# Reading a minibinder interface on a DUF2262 protein

The surface this binder covers, on a DUF2262 domain-containing protein from Tautonia, runs from a tryptophan-bearing helix and its acidic loop, across a glycine-rich loop, to the last strand of the chain. The 70-residue minibinder meets it with a long loop and its third helix.

Target sequence: MSEHEAIDDPVLGRLRWDAVRGEWVFAFTVPSGKSVRVGITPEDSRLPLEHQGLTEIRDCVSWIVINEPSIRAFIADHMFEGWKSGWYDEEIDEVITKEGFQEAISMSGVSILEDRVATLYYNDAGLFGGHAIVLSVRGRGEHFIDEPQLWG

Starting binder: LEFLSLFLGKSERKKVLRKMKKELLEFISEKYGDGPSPDPKKAAPSAAQFDPEAIEYYKLVRRINKAIAE

Folding the sequences together gives this model.
């Protein structure tokens, strides 16, 4: 029927087409209880989602869900000291540890592109003035993660 | 910001603070072409990654946010 009919996937759950954004959308819940929105941008929106490497997408999302705590640790490894030295404000901040920094941030969204690059968006908990913390994960099961950046 | 508490009700104080925040973010956006976006997919790399002056402006945003939360 329609190439954009909603899909019930055994791994990803229910995916719906977002015509305004041009992407397939679903959500998962991380262990903290927070809902994370995933958007999948197809290579060709005229084709069924199955033509977009659905096995690879399932593997990518599963890896992200399983490894979310490690990804947060990676962000803290790269950003905590820079935060402490450049952003910390004794008038508004309690002294926190790297682990406290890690616990404060949370994944808020994932964007998956046709080339199987997943862009991860983290809420900064106000630590960086309301910026998104953004990083990329490449490949299925691949452990190459770009350094996190502040995006506004 | 303690000055605002002396002369305004809690609701009106927050309204003033939100206006100050909006104006500060507009200034930052005009100066650097960046700022927090409600849509993360429309976000762009921030000048605050490399520019200490930009960080100082965003630290003022952080103080305003703290005051709003009180």
């Amino acid at each position: 029927m329609s190439e954009h009919e909603a899909i019930d996937d055994p791994v990803l759950g229910r995916l719906r087409w977002d015509a305004v954004r041009g992407e397939w959308v679903f959500a998962f819940t991380v262990p903290s209880g927070k809902s994370v929105r995933v958007g999948i941008t197809p290579e060709d929106s005229r084709l069924p989602l199955e033509h977009q490497g659905l096995t690879e997408i399932r593997d990518c999302v599963s890896w992200i869900v399983i490894n979310e705590p490690s990804i947060r640790a990676f962000i803290a490894d790269h950003m905590f000291e820079g935060w402490k030295s450049g952003w910390y404000d004794e008038e508004i901040d309690e002294v926190i540890t790297k682990e406290g920094f890690q616990e404060a941030i949370s994944m808020s969204g994932v964007s998956i592109l046709e080339d199987r690059v997943a862009t991860l968006y983290y809420n900064d908990a106000g630590l960086f003035g309301g910026h998104a913390i953004v990083l990329s994960v490449r490949g299925r099961g691949e452990h190459f993660i770009d350094e996190p950046q502040l995006w506004g | 910001l303690e000055f605002l508490s002396l002369f305004l009700g809690k609701s009106e104080r927050k309204k003033v603070l939100r206006k100050m925040k909006k104006e500060l973010l507009e200034f930052i956006s005009e100066k650097y072409g960046d700022g927090p976006s409600p849509d993360p997919k429309k976000a762009a790399p921030s000048a605050a990654q490399f520019d200490p002056e930009a960080i100082e402006y965003y630290k003022l945003v952080r103080r305003i946010n703290k005051a709003i939360a009180e």

All structures and changes in binding described here come from computation, not experiment. Each mutant is built on and compared with the parent, the best design so far, which carries on unless replaced. Mutations are always in the binder.

## 1. Asp39Glu and Gln49Trp

Asp39Glu with Gln49Trp is predicted to destabilize the complex. In the binder's loop, the longer Glu39 loses the salt bridge to target Arg21. Trp49 reaches target Met79 but gives up glutamine's hydrogen bond to the target's Leu150 backbone. The added packing apparently cannot repay these polar losses.

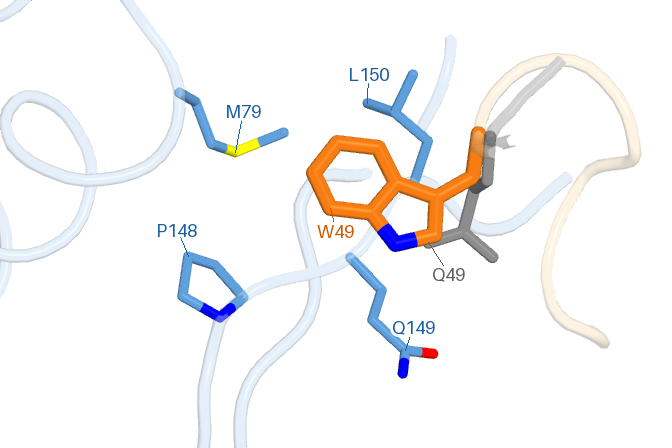
Gln49Trp near target Met79, Gln149 and Leu150, with the old side chain gray, the new one orange and target residues blue. In every panel, a dashed line is a polar contact in that particular model; a bond that most other predictions lack is treated as absent in the text.

## 2. Ala44Lys and Tyr58Leu

Together, Ala44Lys and Tyr58Leu are predicted to destabilize the complex greatly. Loop residue 44 keeps its backbone hydrogen bond to target Gly152, and Leu58 in helix 3 still touches target Trp87 and His131. However, binder Ala48 and Arg62 lose contact with Trp87, so tyrosine's broad ring may help organize this patch.

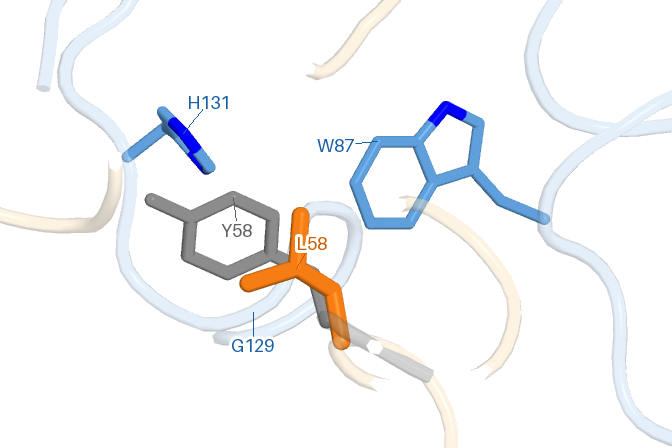
Tyr58Leu beside target Trp87, Gly129 and His131.

## 3. Lys59Tyr and Arg63Gln

Combining Lys59Tyr and Arg63Gln in helix 3 is predicted to destabilize the complex severely, leaving no reliable binding arrangement. In the parent, Lys59 lies against target Trp87 and Arg63 pairs with target Asp89. Removing positive charges beside an acidic loop is a plausible cause.

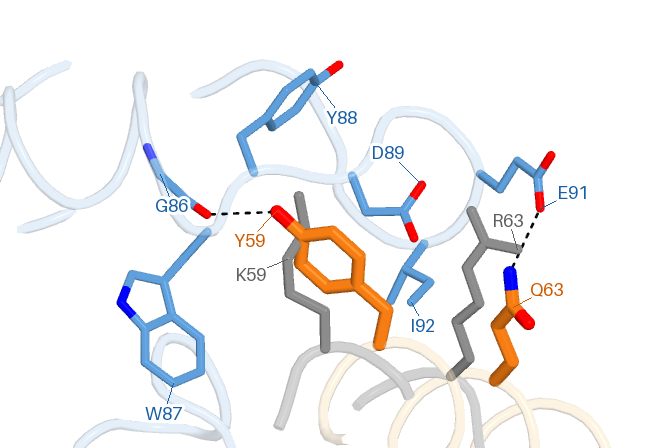
Lys59Tyr and Arg63Gln near target Trp87, Asp89, Glu91 and Ile92.

## 4. Ala44Gly and Ala48Met

The loop mutations Ala44Gly and Ala48Met are predicted to destabilize the complex. Gly44 keeps the backbone bond, and Met48 adds target His131 to its Trp87 contact. Yet binder Ser46 loses its hydrogen bond to His131, and Ala43 leaves target Trp151. Glycine's flexibility or methionine's bulk may unsettle the loop.

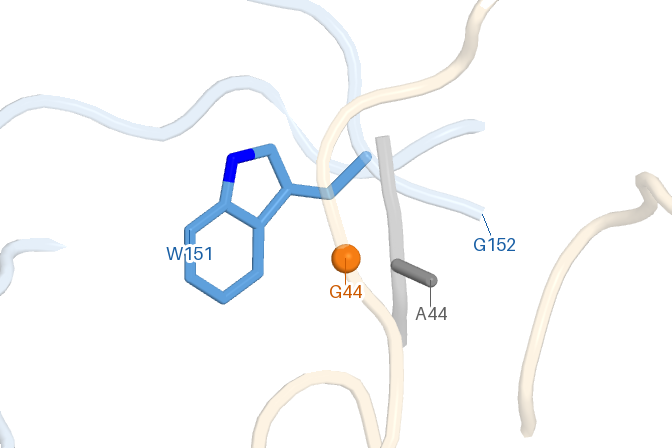
Ala44Gly beside target Trp151 and Gly152.

## 5. Arg18Glu, Lys41Phe and Gln49Asn

Arg18Glu, Lys41Phe and Gln49Asn are jointly predicted to stabilize the complex, and this mutant becomes the parent. Phe41 trades a salt bridge with target Glu23 for packing against target Gly109, Ser111 and Tyr121. Asn49 preserves glutamine's contacts, while residue 18 in helix 2 makes no consistent contact. Burying the ring may explain the gain, though no mutation is tested alone.

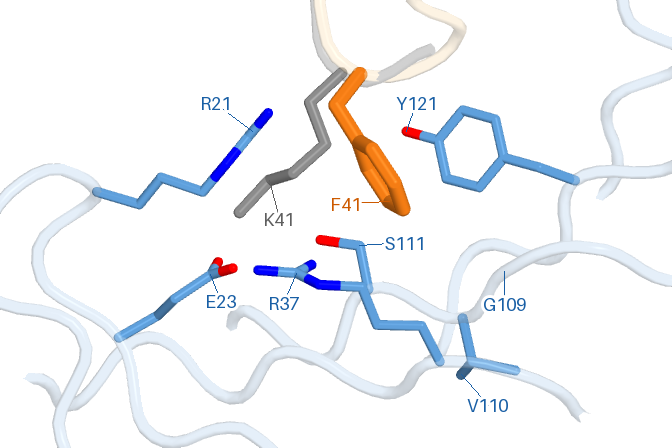
Lys41Phe among target Glu23, Gly109, Ser111 and Tyr121.

## 6. Ala43Asn, Ser46Tyr and Lys66Ile

With Ala43Asn, Ser46Tyr and Lys66Ile, the prediction is a strongly destabilized complex. Asn43 adds contact with target Ala132, and Ile66 stays on target Ile92. The clearest loss is at 46: serine hydrogen-bonds to target His131 and pairs backbones with Leu150, whereas tyrosine merely rests on Gly152. The ring is probably too large for serine's place.

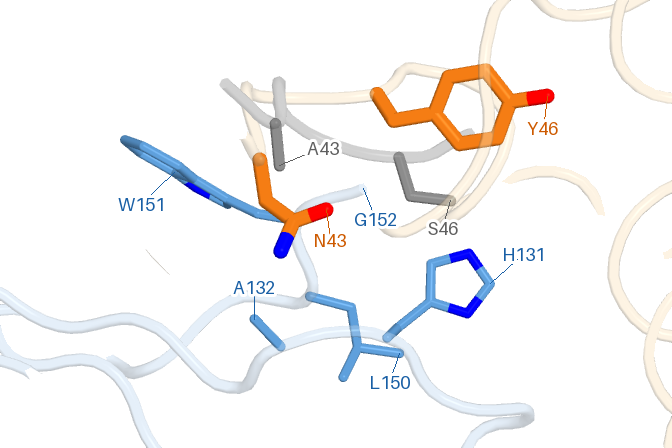
Ser46Tyr and Ala43Asn near target His131, Leu150 and Gly152.

## 7. Ala44Phe and Ile55Leu

Ala44Phe plus Ile55Leu is predicted to destabilize the complex. Phe44 retains the backbone bond, and Leu55 in helix 3 touches target Gly86 as well as Trp87. Binder Lys59 even gains a hydrogen bond to the Gly86 backbone. These contacts do not explain the outcome.

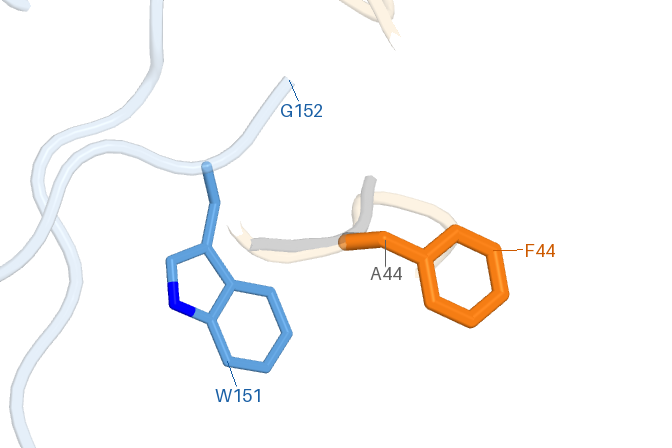
Ala44Phe beside target Trp151 and Gly152.

## 8. Ala48Glu and Lys59Met

Introducing Ala48Glu and Lys59Met is predicted to destabilize the complex markedly. Met59 still covers target Trp87, but Glu48 abandons it, and binder Asn49 loses its hydrogen bond to target Leu150. A carboxylate likely suits the tryptophan poorly, and both mutations make the binder more negative near an acidic surface.

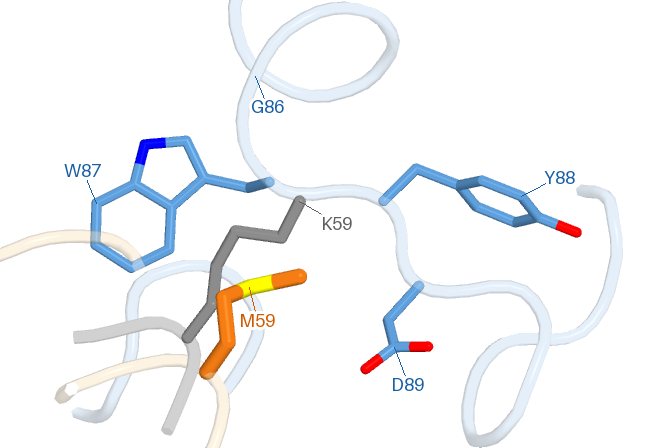
Lys59Met beside target Trp87 and Asp89.

## 9. Pro36Val and Pro45Val

Pro36Val and Pro45Val are predicted to destabilize the complex substantially. Residue 36 only grazes the target either way, but Val45 loses proline's packing on target Trp151. The hydrogen bonds from binder residues 44 and 46 to target Gly152 and His131 also disappear. Proline's rigid ring may hold this loop in register.

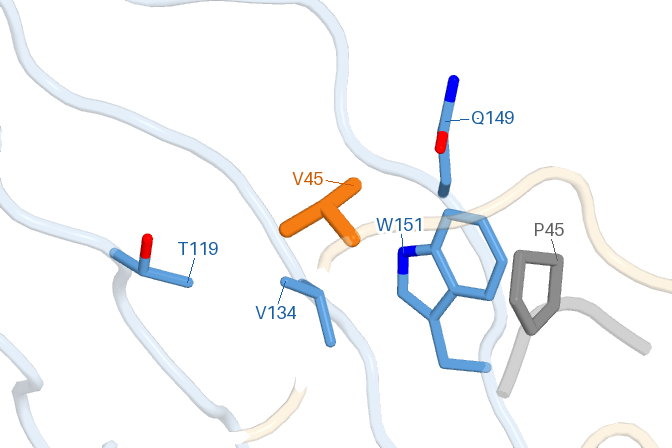
Pro45Val near target Gln149 and Trp151, with the parent overlaid on the mutant's pose.

## 10. Asp39Thr, Ala48Tyr and Tyr58His

For Asp39Thr, Ala48Tyr and Tyr58His, the complex is predicted to be greatly destabilized, with no dependable placement of the binder. Threonine cannot replace aspartate's salt bridge to target Arg21, and the other mutations reshape side chains that meet target Trp87. Any of them could be responsible.

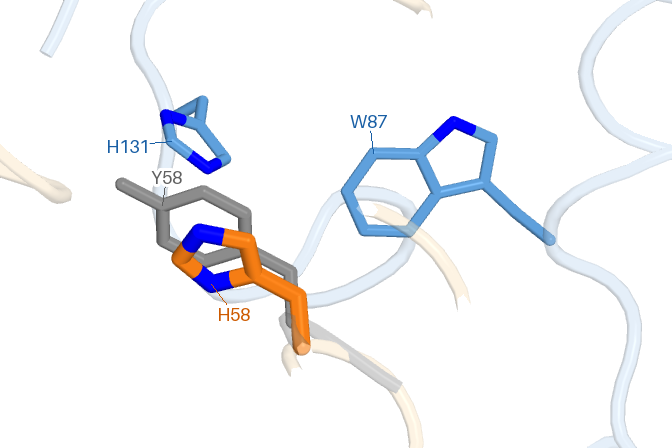
Tyr58His beside target Trp87 and His131.

## 11. Asp39Trp and Arg62Leu

Pairing Asp39Trp with Arg62Leu is predicted to destabilize the complex sharply. Trp39 exchanges the salt bridge for packing on target Arg37. From helix 3, Arg62 hydrogen-bonds to the target backbone at Trp87, Gly126 and Leu127 and forms a salt bridge with Asp93. Leucine keeps some packing but none of these bonds, probably a costly loss.

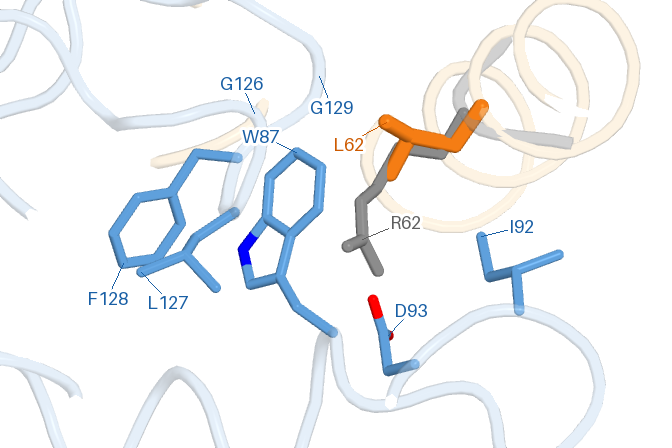
Arg62Leu among target Trp87, Asp93, Gly126 and Leu127.

## 12. Ile55Phe and Lys59Leu

Ile55Phe alongside Lys59Leu is predicted to destabilize the complex heavily, and no trustworthy pose emerges. Both parent residues lie against target Trp87. Phenylalanine may crowd that ring, while leucine removes a charge near the target's acidic loop.

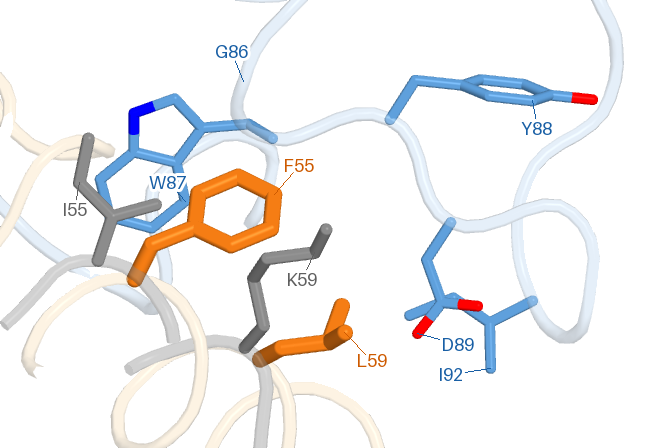
Ile55Phe and Lys59Leu near target Trp87 and Asp89, with the mutant overlaid on the parent's pose.

## 13. Phe41Asp and Pro45Ala

Phe41Asp and Pro45Ala bring a large predicted destabilization of the complex. Asp41 loses phenylalanine's packing, Ala45 leaves target Trp151, and the binder's links to target Arg21 and Gly152 break. As with valine at 45, the loop seems to slip without its proline, although Asp41 may share the blame.

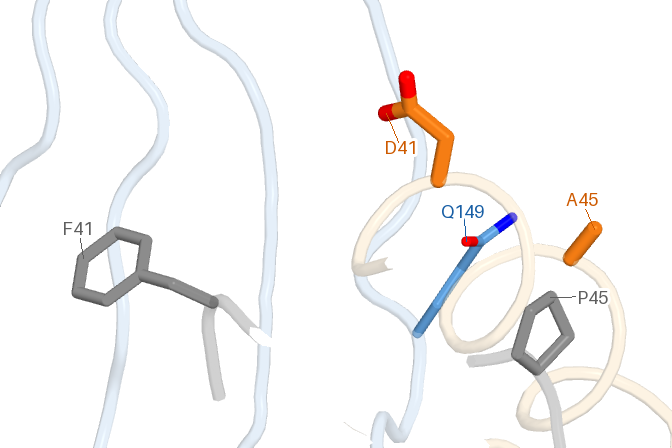
Phe41Asp and Pro45Ala with target Gln149, the parent overlaid on the mutant's pose.

## 14. Phe41Ile, Glu56Gly and Arg62Trp

The trio Phe41Ile, Glu56Gly and Arg62Trp is predicted to destabilize the complex greatly. Ile41 shifts to target Arg21, and Gly56 removes a marginal contact while possibly loosening helix 3. Trp62 lies on target Gly126, Gly129 and Gly130 without arginine's hydrogen bonds or salt bridge, again suggesting that packing cannot replace them.

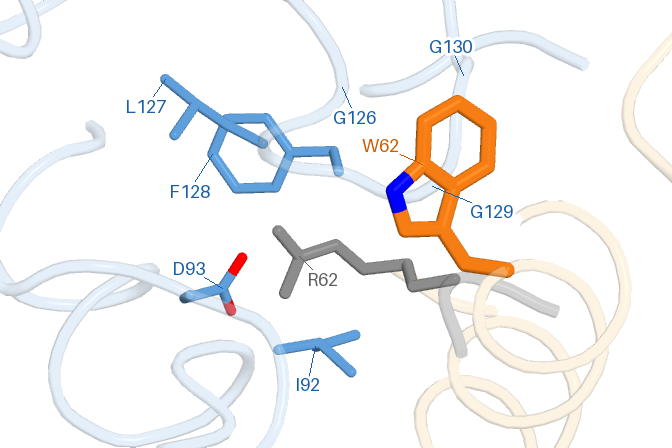
Arg62Trp near target Asp93, Gly126, Gly129 and Gly130.

## 15. Val16Glu and Pro40Tyr

Val16Glu and Pro40Tyr are predicted to leave the stability of the complex essentially unchanged, so the parent stays. Residue 16 in helix 2 has no lasting target contact in either form. Tyr40 loses proline's packing on target Tyr121, which therefore appears dispensable.

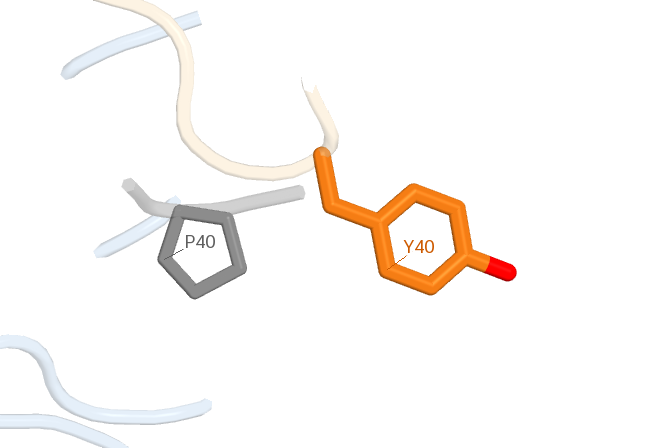
Pro40Tyr, with the parent overlaid on the mutant's pose and no target residue close enough to draw.

## 16. Glu26Asp and Ala44Arg

Glu26Asp with Ala44Arg is predicted to stabilize the complex, and both are carried forward. Residue 26 in helix 2 stays clear of the target, and Arg44 keeps alanine's backbone bond to target Gly152. Binder Ser37 gains a backbone hydrogen bond to target Gly130, which may account for the improvement, though which mutation brings it about is unclear.

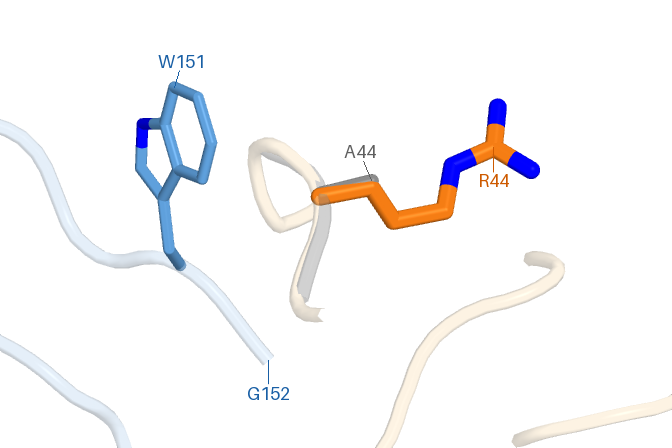
Ala44Arg beside target Trp151 and Gly152.

## 17. Leu25Val and Ser37Ala

Adding Leu25Val and Ser37Ala is predicted to stabilize the complex, giving a new parent. Residue 25 in helix 2 makes no regular contact. Ala37 retains the bond to target Gly130, which needs no hydroxyl, and binder Asp34 now rests on target Gly152. The loop may simply sit better.

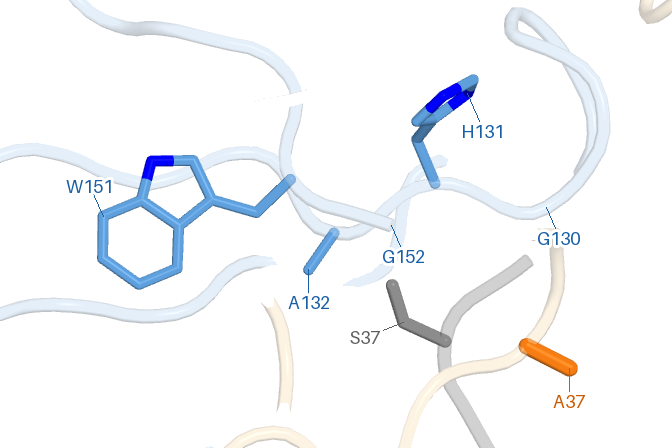
Ser37Ala near target Gly130, His131 and Gly152.

## 18. Arg44Lys, Tyr58Phe and Arg62Tyr

Arg44Lys, Tyr58Phe and Arg62Tyr are predicted to destabilize the complex severely, with no credible pose remaining. The first two mutations are conservative, but tyrosine lacks the charged, hydrogen-bonding tip that Arg62 offers target Asp93 and the nearby backbone. That makes it the likeliest cause, though not an isolated one.

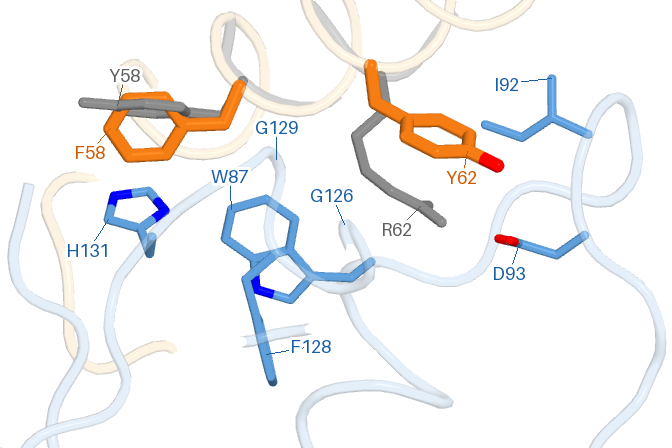
Arg62Tyr and Tyr58Phe near target Trp87, Asp93 and His131, with the mutant overlaid on the parent's pose.

## What this target wants

The best design is mutant 17, predicted to form a far more stable complex than the starting binder. It carries Arg18Glu, Leu25Val, Glu26Asp, Ser37Ala, Lys41Phe, Ala44Arg and Gln49Asn.

Final binder: LEFLSLFLGKSERKKVLEKMKKELVDFISEKYGDGPAPDPFKARPSAANFDPEAIEYYKLVRRINKAIAE

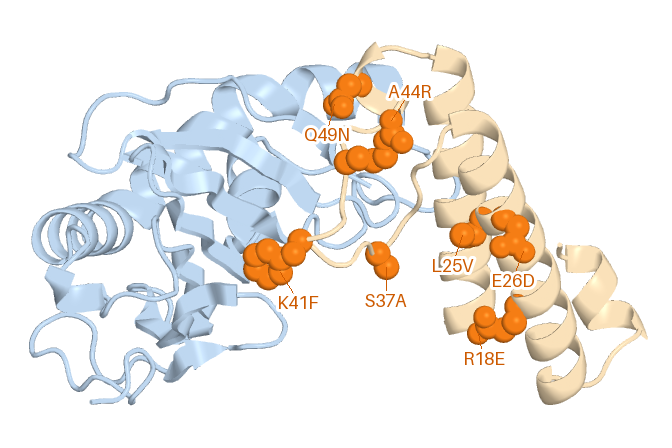
The whole final complex, with the target pale blue, the binder pale orange and side chains that differ from the start as orange spheres.

In helix 3, the predictions favor Arg62 to engage the target's backbone and Asp93, and Arg63 to pair with its Asp89. Around target Trp87, they favor the binder's small Ala48, branched Ile55, aromatic Tyr58 and long, basic Lys59.

In the binder's loop, they favor backbone hydrogen bonds from residues 37, 44 and 46 to target Gly130, Gly152 and Leu150. The preferred side chains are a rigid Pro45 on target Trp151, a small hydroxyl at 46 for His131, an amide at 49 for the Leu150 backbone, and Asp39 for Arg21. Phenylalanine is favored at 41, although its ring ends up against target Arg21 instead of Tyr121.

Because the mutations come in groups, these individual preferences are inferences. Overall, the predictions argue against replacing Pro45, enlarging residues 46 or 48, removing the positive charges at 59, 62 and 63, or trading the polar bonds of 39, 46, 49 and 62 for hydrophobic bulk.